Student: What surface does this minibinder cover on its target, a DUF2384 domain-containing protein from Sphingopyxis?

Target: MGGEVPVIKEAEAVDLRALRERGQLLRGEFLDAFAKLEAAVMDYIVRLELKAAPGTPLTQKLTRLSGAKDHFVHPKKLEERIKAITLLNDKRTDLVHAVLTVIVRYDGSKAIENWFGFQNACHTDKKLRILTVEEMKDMVREAKQLSSQFSHQQLKEAAPAAPASASA

Starting binder: MTEIDKGIVKFIVKKGGSRIEFLMLTNNDDGKPSKDEAKAYVEVLIKIIKRDGLNTPEVIEELKEFAKELKEEFGVDKLEELIEKYLN

Backbone model:
């Protein structure tokens, strides 16, 4: 086979295991930050007395909040954040039931590129999401930032009793 | 070889005077990549080869030989078809 049999160096094995540990930690940080975001979504559901059980899918909770957007001081920001959550949730879905593999590219003895491969174990198509270390860090930052922004959204104060409005 | 290299799959690309090594780690306790892991390894290599403009006939043939090794050692089929589909 090309005349050479690949030999694995101990330093390479150490690097791969360390990268896998790092990937598991970054996944954990992402999932934790996203869970805090989900809790913030549910908190608004409860505060606005919208109907949803705790086990209601996130997409349905977001739809109900979107329908209640006029309760928010900044309804356009709510919609932007709901869209951002929806996109980020696609990434969460790819990671939560995935088997993590790691790939390192070497130039001589130096590791020059690192990747995480997340292969979804729960779907028949076995979708694979490939992320660099920096992409994982970006996802963690986005989840944390969005969680903070979402949880600090202001609701409109109860209006004084106003004349009843008939359908116009 | 030794317990140290169990569960690690190494792919080497040699082109001209250059040598590029890709290493991937399996999650299986027996150190044998599953068919799904081996497919993922080849898919990642395809993406990297494409991204970096490494898809010369020589590199494509080396990747096919790697796929044959995965088939022979671990029983993973259809990887050559995947390579042909995405690197031609």
């Amino acid at each position: 086979m090309g005349g050479e049999v690949p030999v694995i160096k101990e330093a390479e094995a150490v690097d791969l295991r360390a990268l896998r540990e790092r990937g598991q930690l970054l996944r954990g940080e992402f999932l934790d930050a996203f869970a805090k975001l989900e809790a913030a979504v549910m908190d608004y559901i409860v505060r606005l007395e919208l109907k949803a059980a705790p086990g209601t899918p996130l997409t349905q909770k977001l739809t109900r909040l979107s329908g209640a957007k006029d309760h928010f001081v900044h309804p356009k920001k709510l919609e932007e954040r709901i869209k951002a959550i929806t996109l980020l949730n696609d990434k969460r879905t790819d990671l939560v039931h995935a088997v993590l593999t790691v790939i390192v590219r070497y130039d001589g003895s130096k590791a020059i590129e690192n990747w995480f491969g997340f292969q979804n174990a729960c779907h028949t198509d076995k979708k694979l999401r490939i992320l660099t270390v920096e992409e994982m860090k970006d996802m963690v930052r986005e989840a944390k930032q969005l969680s903070s922004q979402f949880s600090h959204q202001q609701l409109k104060e109860a209006a004084p009793a106003a004349p009843a409005s008939a359908s116009a | 070889m030794t317990e140290i290299d169990k569960g690690i799959v190494k792919f080497i690309v040699k082109k001209g005077g250059s040598r590029i090594e890709f290493l991937m780690l399996t999650n299986n306790d027996d150190g044998k990549p599953s068919k799904d892991e081996a497919k993922a390894y080849v898919e990642v290599l395809i993406k990297i080869i494409k991204r970096d403009g490494l898809n010369t006939p020589e590199v494509i043939e080396e990747l096919k030989e790697f796929a044959k090794e995965l088939k022979e050692e671990f029983g993973v089929d259809k990887l050559e078809e995947l390579i042909e589909k995405y690197l031609n």

Tutor: It covers a sheet and a neighbouring helix. The binder's second strand pairs with target Val102, Val104 and Tyr106, beside helical Leu16, while its first helix lies across target Ile103, Trp115 and Ile130. All structures and binding effects here are predictions, not measurements.

Student: Could binder Met24 to Val boost affinity?

Tutor: No, it is predicted to reduce it. Methionine rests against target Ile103, which valine may be too short to reach, but the variant has no reliable pose to confirm that.

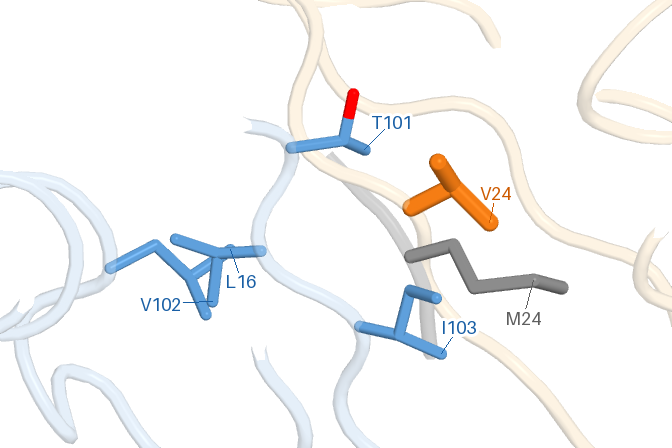
Met24 to Val near target Thr101 and Ile103, with the old side chain gray, the new one orange and target residues blue. These views use one predicted model apiece and draw its polar contacts as dashes; the text counts only contacts that most of the models share.

Student: Is Phe22 to Leu predicted to bind more strongly?

Tutor: No, it appears weaker. The ring lies against target Arg105 and Trp115, both plausible partners for a flat aromatic group. Leucine's placement is uncertain.

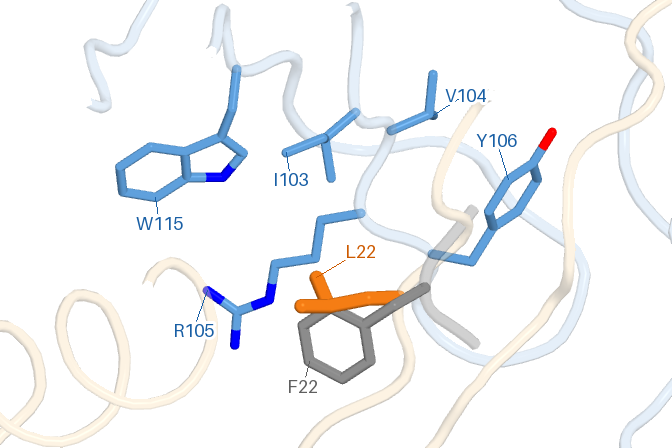
Phe22 to Leu near target Arg105 and Trp115.

Student: Does Glu21 to Gln improve binding?

Tutor: No, predicted binding stays about the same. Glutamine removes a like charge near target Glu12, keeps the backbone bond to Tyr106, touches that residue and hydrogen-bonds to the Gly108 backbone. The repulsion apparently costs little.

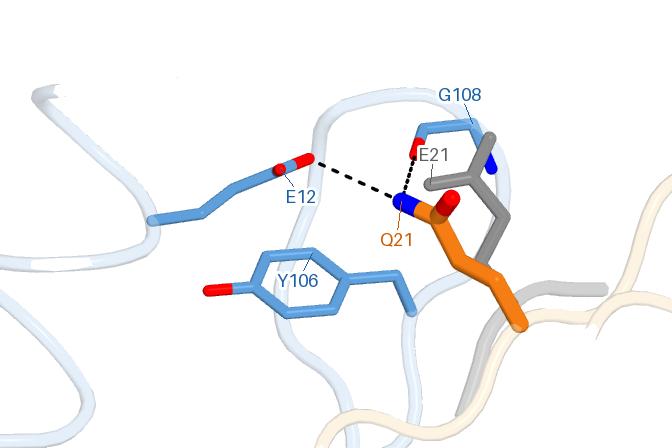
Glu21 to Gln near target Glu12, Tyr106 and Gly108.

Student: Is binding preserved with Leu23 to Ala?

Tutor: Preserved and improved, by prediction, making this the incumbent, our best so far. Alanine gives up leucine's contacts with target Glu12, Leu16 and Tyr106 but keeps the backbone bond to Val104, and binder Glu21 now touches Tyr106. Less bulk may let the strands settle together.

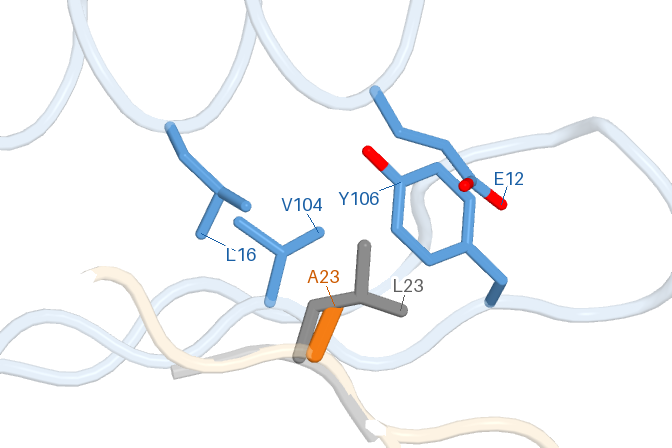
Leu23 to Ala near target Leu16, Val104 and Tyr106.

Student: Does Ala23 to Phe with Met24 to Leu bind more tightly or more loosely than the incumbent?

Tutor: More loosely, as modelled. The pose shifts: phenylalanine reaches target Leu16 but loses the Val104 backbone bond, and leucine lacks methionine's contacts with Thr101 and Ile103. Either mutation could be responsible.

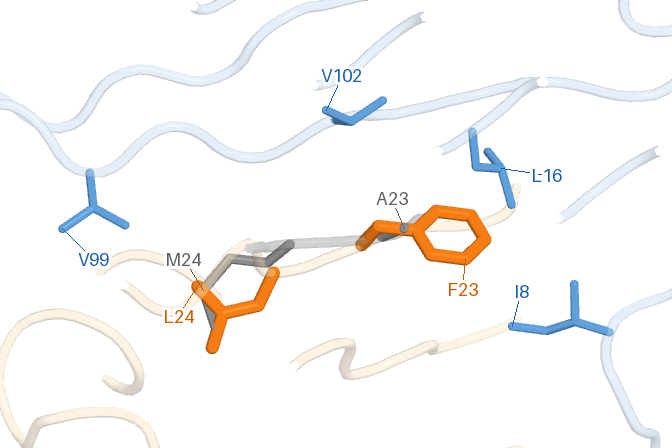
Ala23 to Phe and Met24 to Leu near target Leu16 and Val102, with the old binder laid onto the new pose.

Student: Could Arg51 to Tyr with Asp52 to Pro raise affinity?

Tutor: No, the prediction is that it falls. Their salt bridges with target Glu113 and Arg105, respectively, disappear. Tyrosine only grazes Trp115, and proline makes no lasting contact and may also disturb the binder's helix.

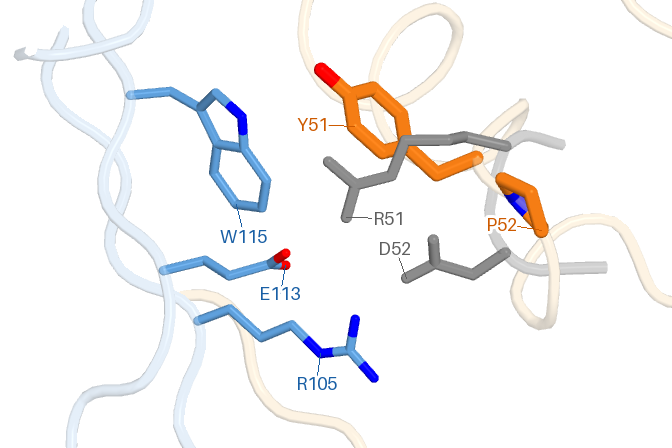
Arg51 to Tyr and Asp52 to Pro near target Arg105, Glu113 and Trp115.

Student: Is Glu43 to Lys expected to bind more strongly?

Tutor: No, it appears comparable. Both side chains lean on target Leu128 from the binder's first helix, suggesting that their carbon stems matter more than their charge.

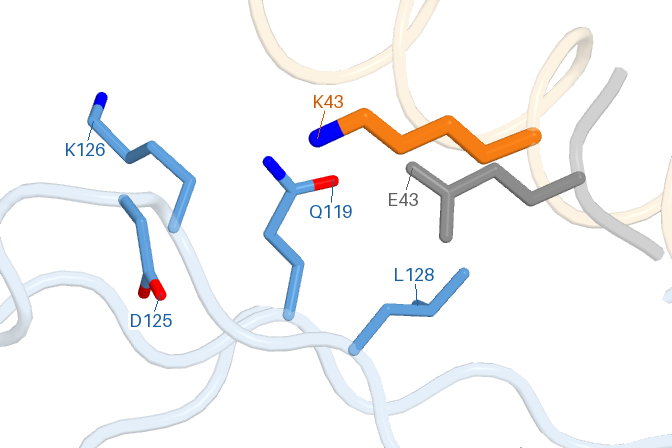
Glu43 to Lys near target Lys126 and Leu128.

Student: Do Ile8 to Phe, Met24 to Tyr and Glu43 to Phe together help?

Tutor: No, predicted binding is far worse, with no trustworthy pose. The original residues touch the target's helix at Ala13 and Leu16, its strand at Thr101 and Ile103, and Leu128, respectively. The rings may crowd these sites, but none can be singled out.

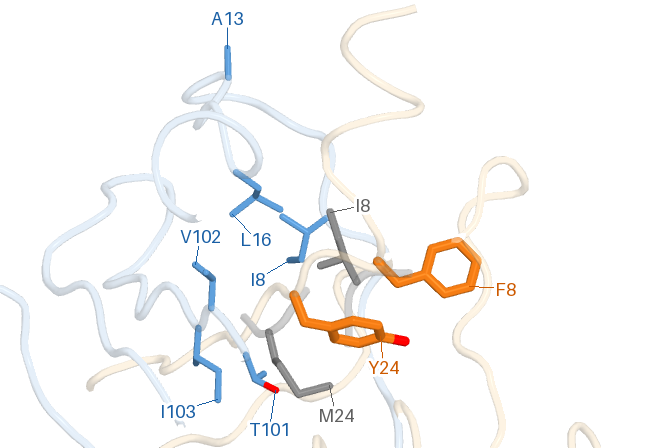
Ile8 to Phe and Met24 to Tyr near target Ala13, Leu16 and Ile103.

Student: Does binding survive Ala23 to Ile intact?

Tutor: No, it is predicted to drop. Isoleucine keeps the bond to target Val104 and restores contacts with Glu12, Leu16 and Tyr106, while binder Glu21 loses its packing against Tyr106. Filling this space again seems to disturb the neighbours.

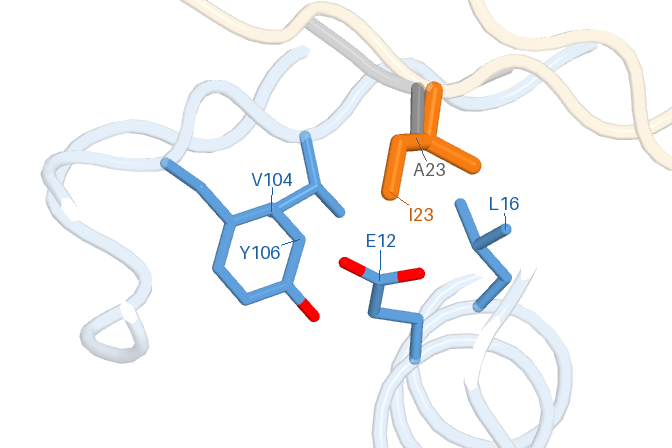
Ala23 to Ile near target Glu12, Leu16 and Tyr106.

Student: Is Asn27 to Val with Ile48 to Thr tighter or looser?

Tutor: Far looser in the prediction, and the pose is unresolved. Valine's side chain cannot replace the loop asparagine's hydrogen bonds to target Arg20 and the Leu100 backbone. Threonine offers Trp115 less hydrophobic surface than isoleucine does. Either loss could matter.

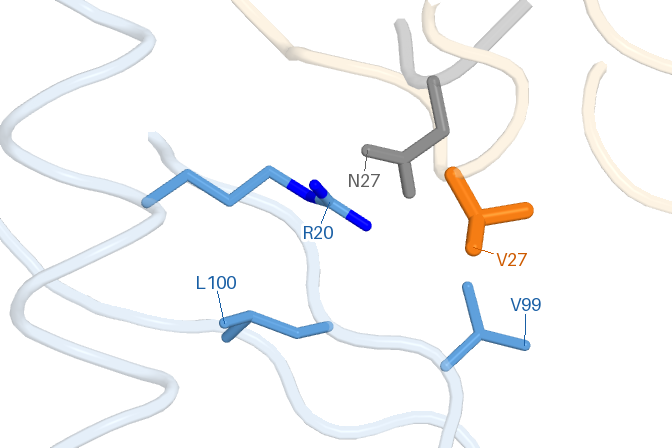
Asn27 to Val near target Arg20 and Leu100.

Student: Could Ala23 to Trp, Asp36 to Ser and Tyr41 to Ile strengthen binding?

Tutor: No, they are predicted to weaken it. Tryptophan touches target Ile8, Glu12, Leu16 and Tyr106, but binder Lys10 loses its salt bridge to Glu12. The other mutations remove a salt bridge to target Lys126 and packing against Ile103, respectively, so bulk is only one suspect.

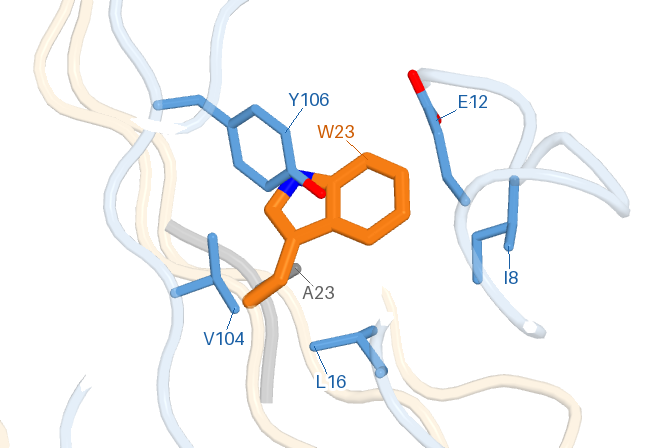
Ala23 to Trp near target Ile8, Glu12, Leu16 and Tyr106.

Student: Is Lys47 to Trp predicted to be stronger?

Tutor: No, it looks similar. Tryptophan keeps the contact with target Ile130 and adds Trp115, but binder Asn27 loses its bond to the Leu100 backbone. Gains and losses may cancel.

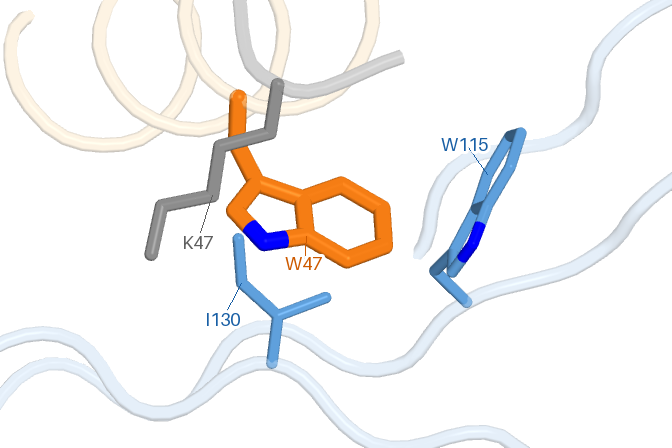
Lys47 to Trp near target Trp115 and Ile130.

Student: Does Leu25 to Phe make binding better?

Tutor: No, it is computed to be worse. Leucine nestles among target Leu16, Val102 and the stems of Arg17 and Arg20. Phenylalanine keeps the Val102 backbone bond but packs against Leu16 alone, so its rigid ring probably fits less well.

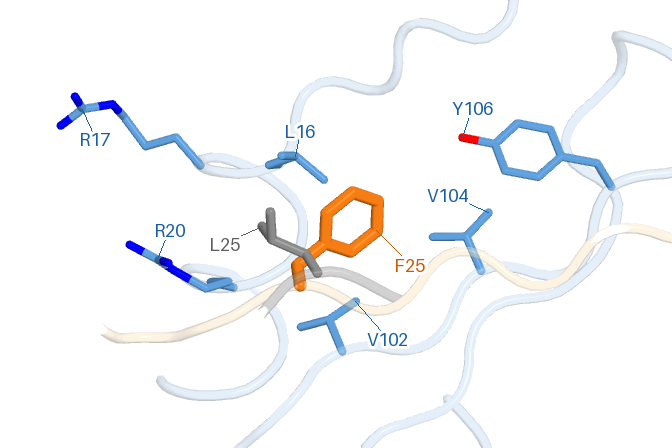
Leu25 to Phe near target Leu16, Arg17, Arg20 and Val102.

Student: Is binding preserved with Ala40 to Val, Tyr41 to Phe and Asp52 to Glu?

Tutor: It is predicted to improve, and all three enter the incumbent. Along the binder's first helix, Val40 meets target Thr101 instead of Leu128, Phe41 still touches Ile103, and Glu52 trades the Arg105 salt bridge for packing against Trp115. Binder Val44 and Lys47 reach Leu128, and Arg51 pairs with target Glu135. The helix may sit better, though no single mutation can take the credit.

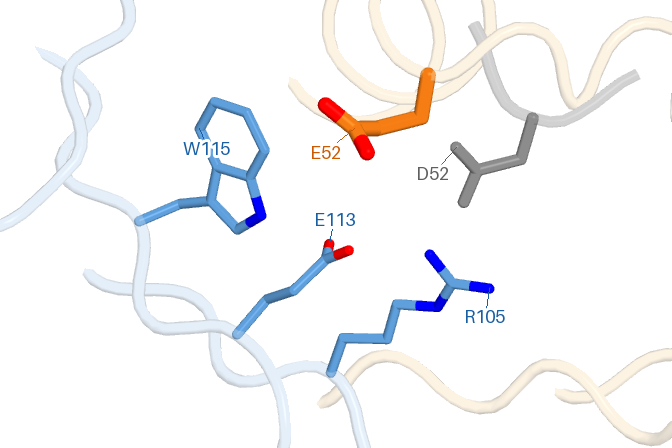
Asp52 to Glu near target Arg105, Glu113 and Trp115.

Student: Do Thr2 to Ser, Glu21 to Ser and Lys39 to Gln tighten or loosen binding?

Tutor: They loosen it, as modelled. Ser21 keeps the backbone bond to target Tyr106 but no longer packs against it. Ser2 just brushes target Pro6, and position 39 has no stable contact either way.

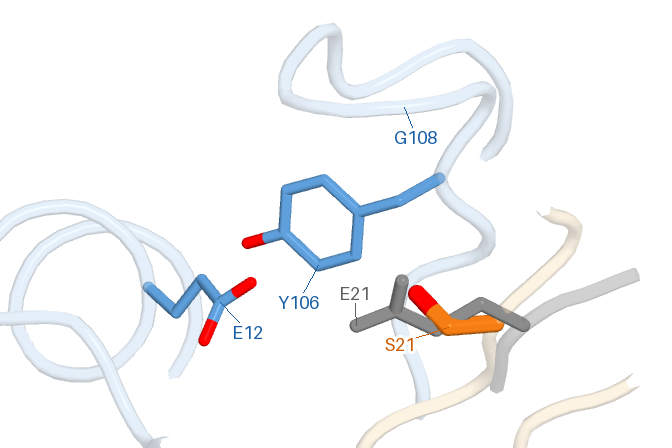
Glu21 to Ser near target Glu12 and Tyr106.

Student: Could Glu21 to Ser alone boost affinity?

Tutor: No, predicted affinity drops, so this mutation could account for the previous result. The packing against target Tyr106 goes again. Since glutamine was tolerated, length probably matters more than charge.

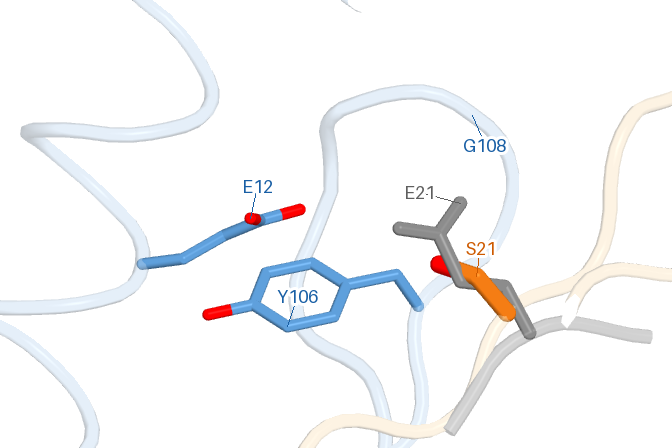
Glu21 to Ser alone near target Tyr106 and Gly108.

Student: Is the variant with Ile8 to Val, Leu25 to Asp and Glu65 to Asp predicted to bind more strongly?

Tutor: No, it appears far weaker, and the pose moves. Asp25 forms a salt bridge with target Arg20 but abandons leucine's hydrophobic packing. Val8 keeps only Leu16, losing target Ile8, Glu12 and Ala13. Position 65 makes no lasting contact, so the other mutations are likelier causes.

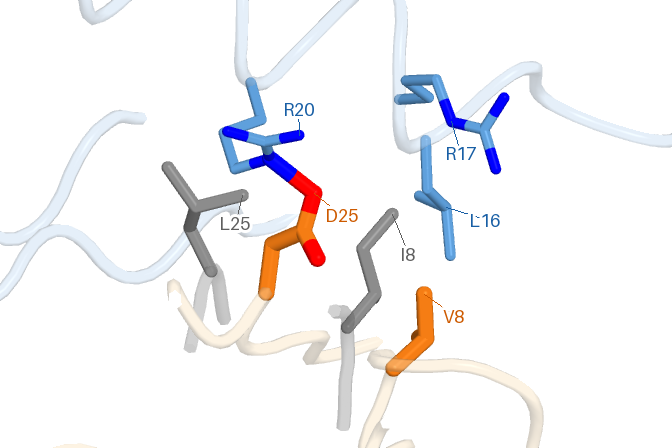
Leu25 to Asp and Ile8 to Val near target Leu16, Arg17 and Arg20, with the old binder laid onto the new pose.

Student: Does Thr2 to Ser with Ala38 to Val improve binding?

Tutor: Yes, predicted binding goes up, and both are kept. Neither position holds a contact with the target, before or after. Binder Thr26 gains a backbone bond to target Arg20, while Met24 leaves Ile103. These contacts do not clearly explain the gain.

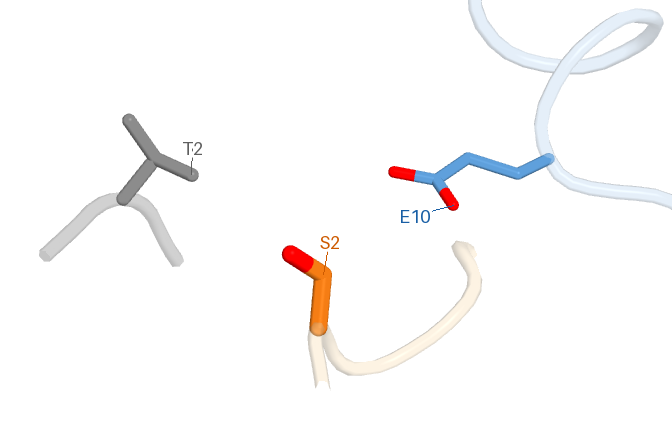
Thr2 to Ser with target Glu10, with the old binder laid onto the new pose.

Student: Which design is best overall?

Tutor: That last one, carrying Ser2, Ala23, Val38, Val40, Phe41 and Glu52. Its modelled interface is confident, and it is predicted to bind far better than the start.

Final binder: MSEIDKGIVKFIVKKGGSRIEFAMLTNNDDGKPSKDEVKVFVEVLIKIIKREGLNTPEVIEELKEFAKELKEEFGVDKLEELIEKYLN

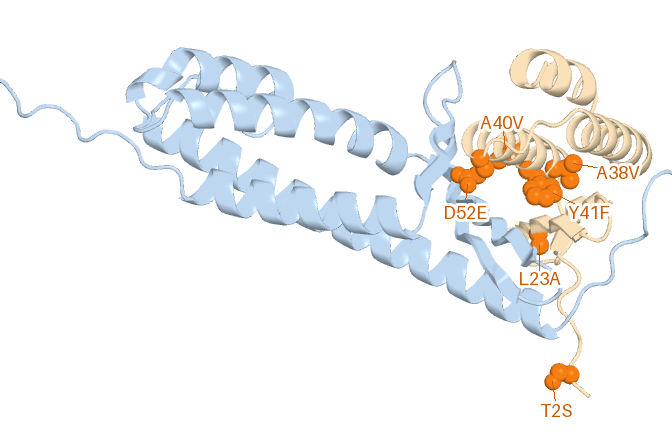
The final complex, with the target pale blue, the binder pale orange and side chains that differ from the start as orange spheres.

Student: What does this target want from a binder?

Tutor: The predictions favor a strand paired with target Val104 and Tyr106, with a long side chain at binder position 21, phenylalanine at 22, little bulk at 23 and methionine at 24. Binder Leu25 and Ile8 supply aliphatic packing against the target's helix, and Asn27 hydrogen-bonds to target Arg20 and Leu100, though the evidence at 8 and 27 comes from combined mutations.

On the binder's helix, they favor hydrophobic residues at 41, 44 and 48 over target Ile103, with Arg51 and Glu52 beside Trp115. Positions 43 and 47 tolerate the single mutations tried.

They disfavor bulk at 23, serine at 21, leucine at 22, valine at 24, and a ring or probably a charge at 25. An added contact or salt bridge is no guarantee of better predicted binding.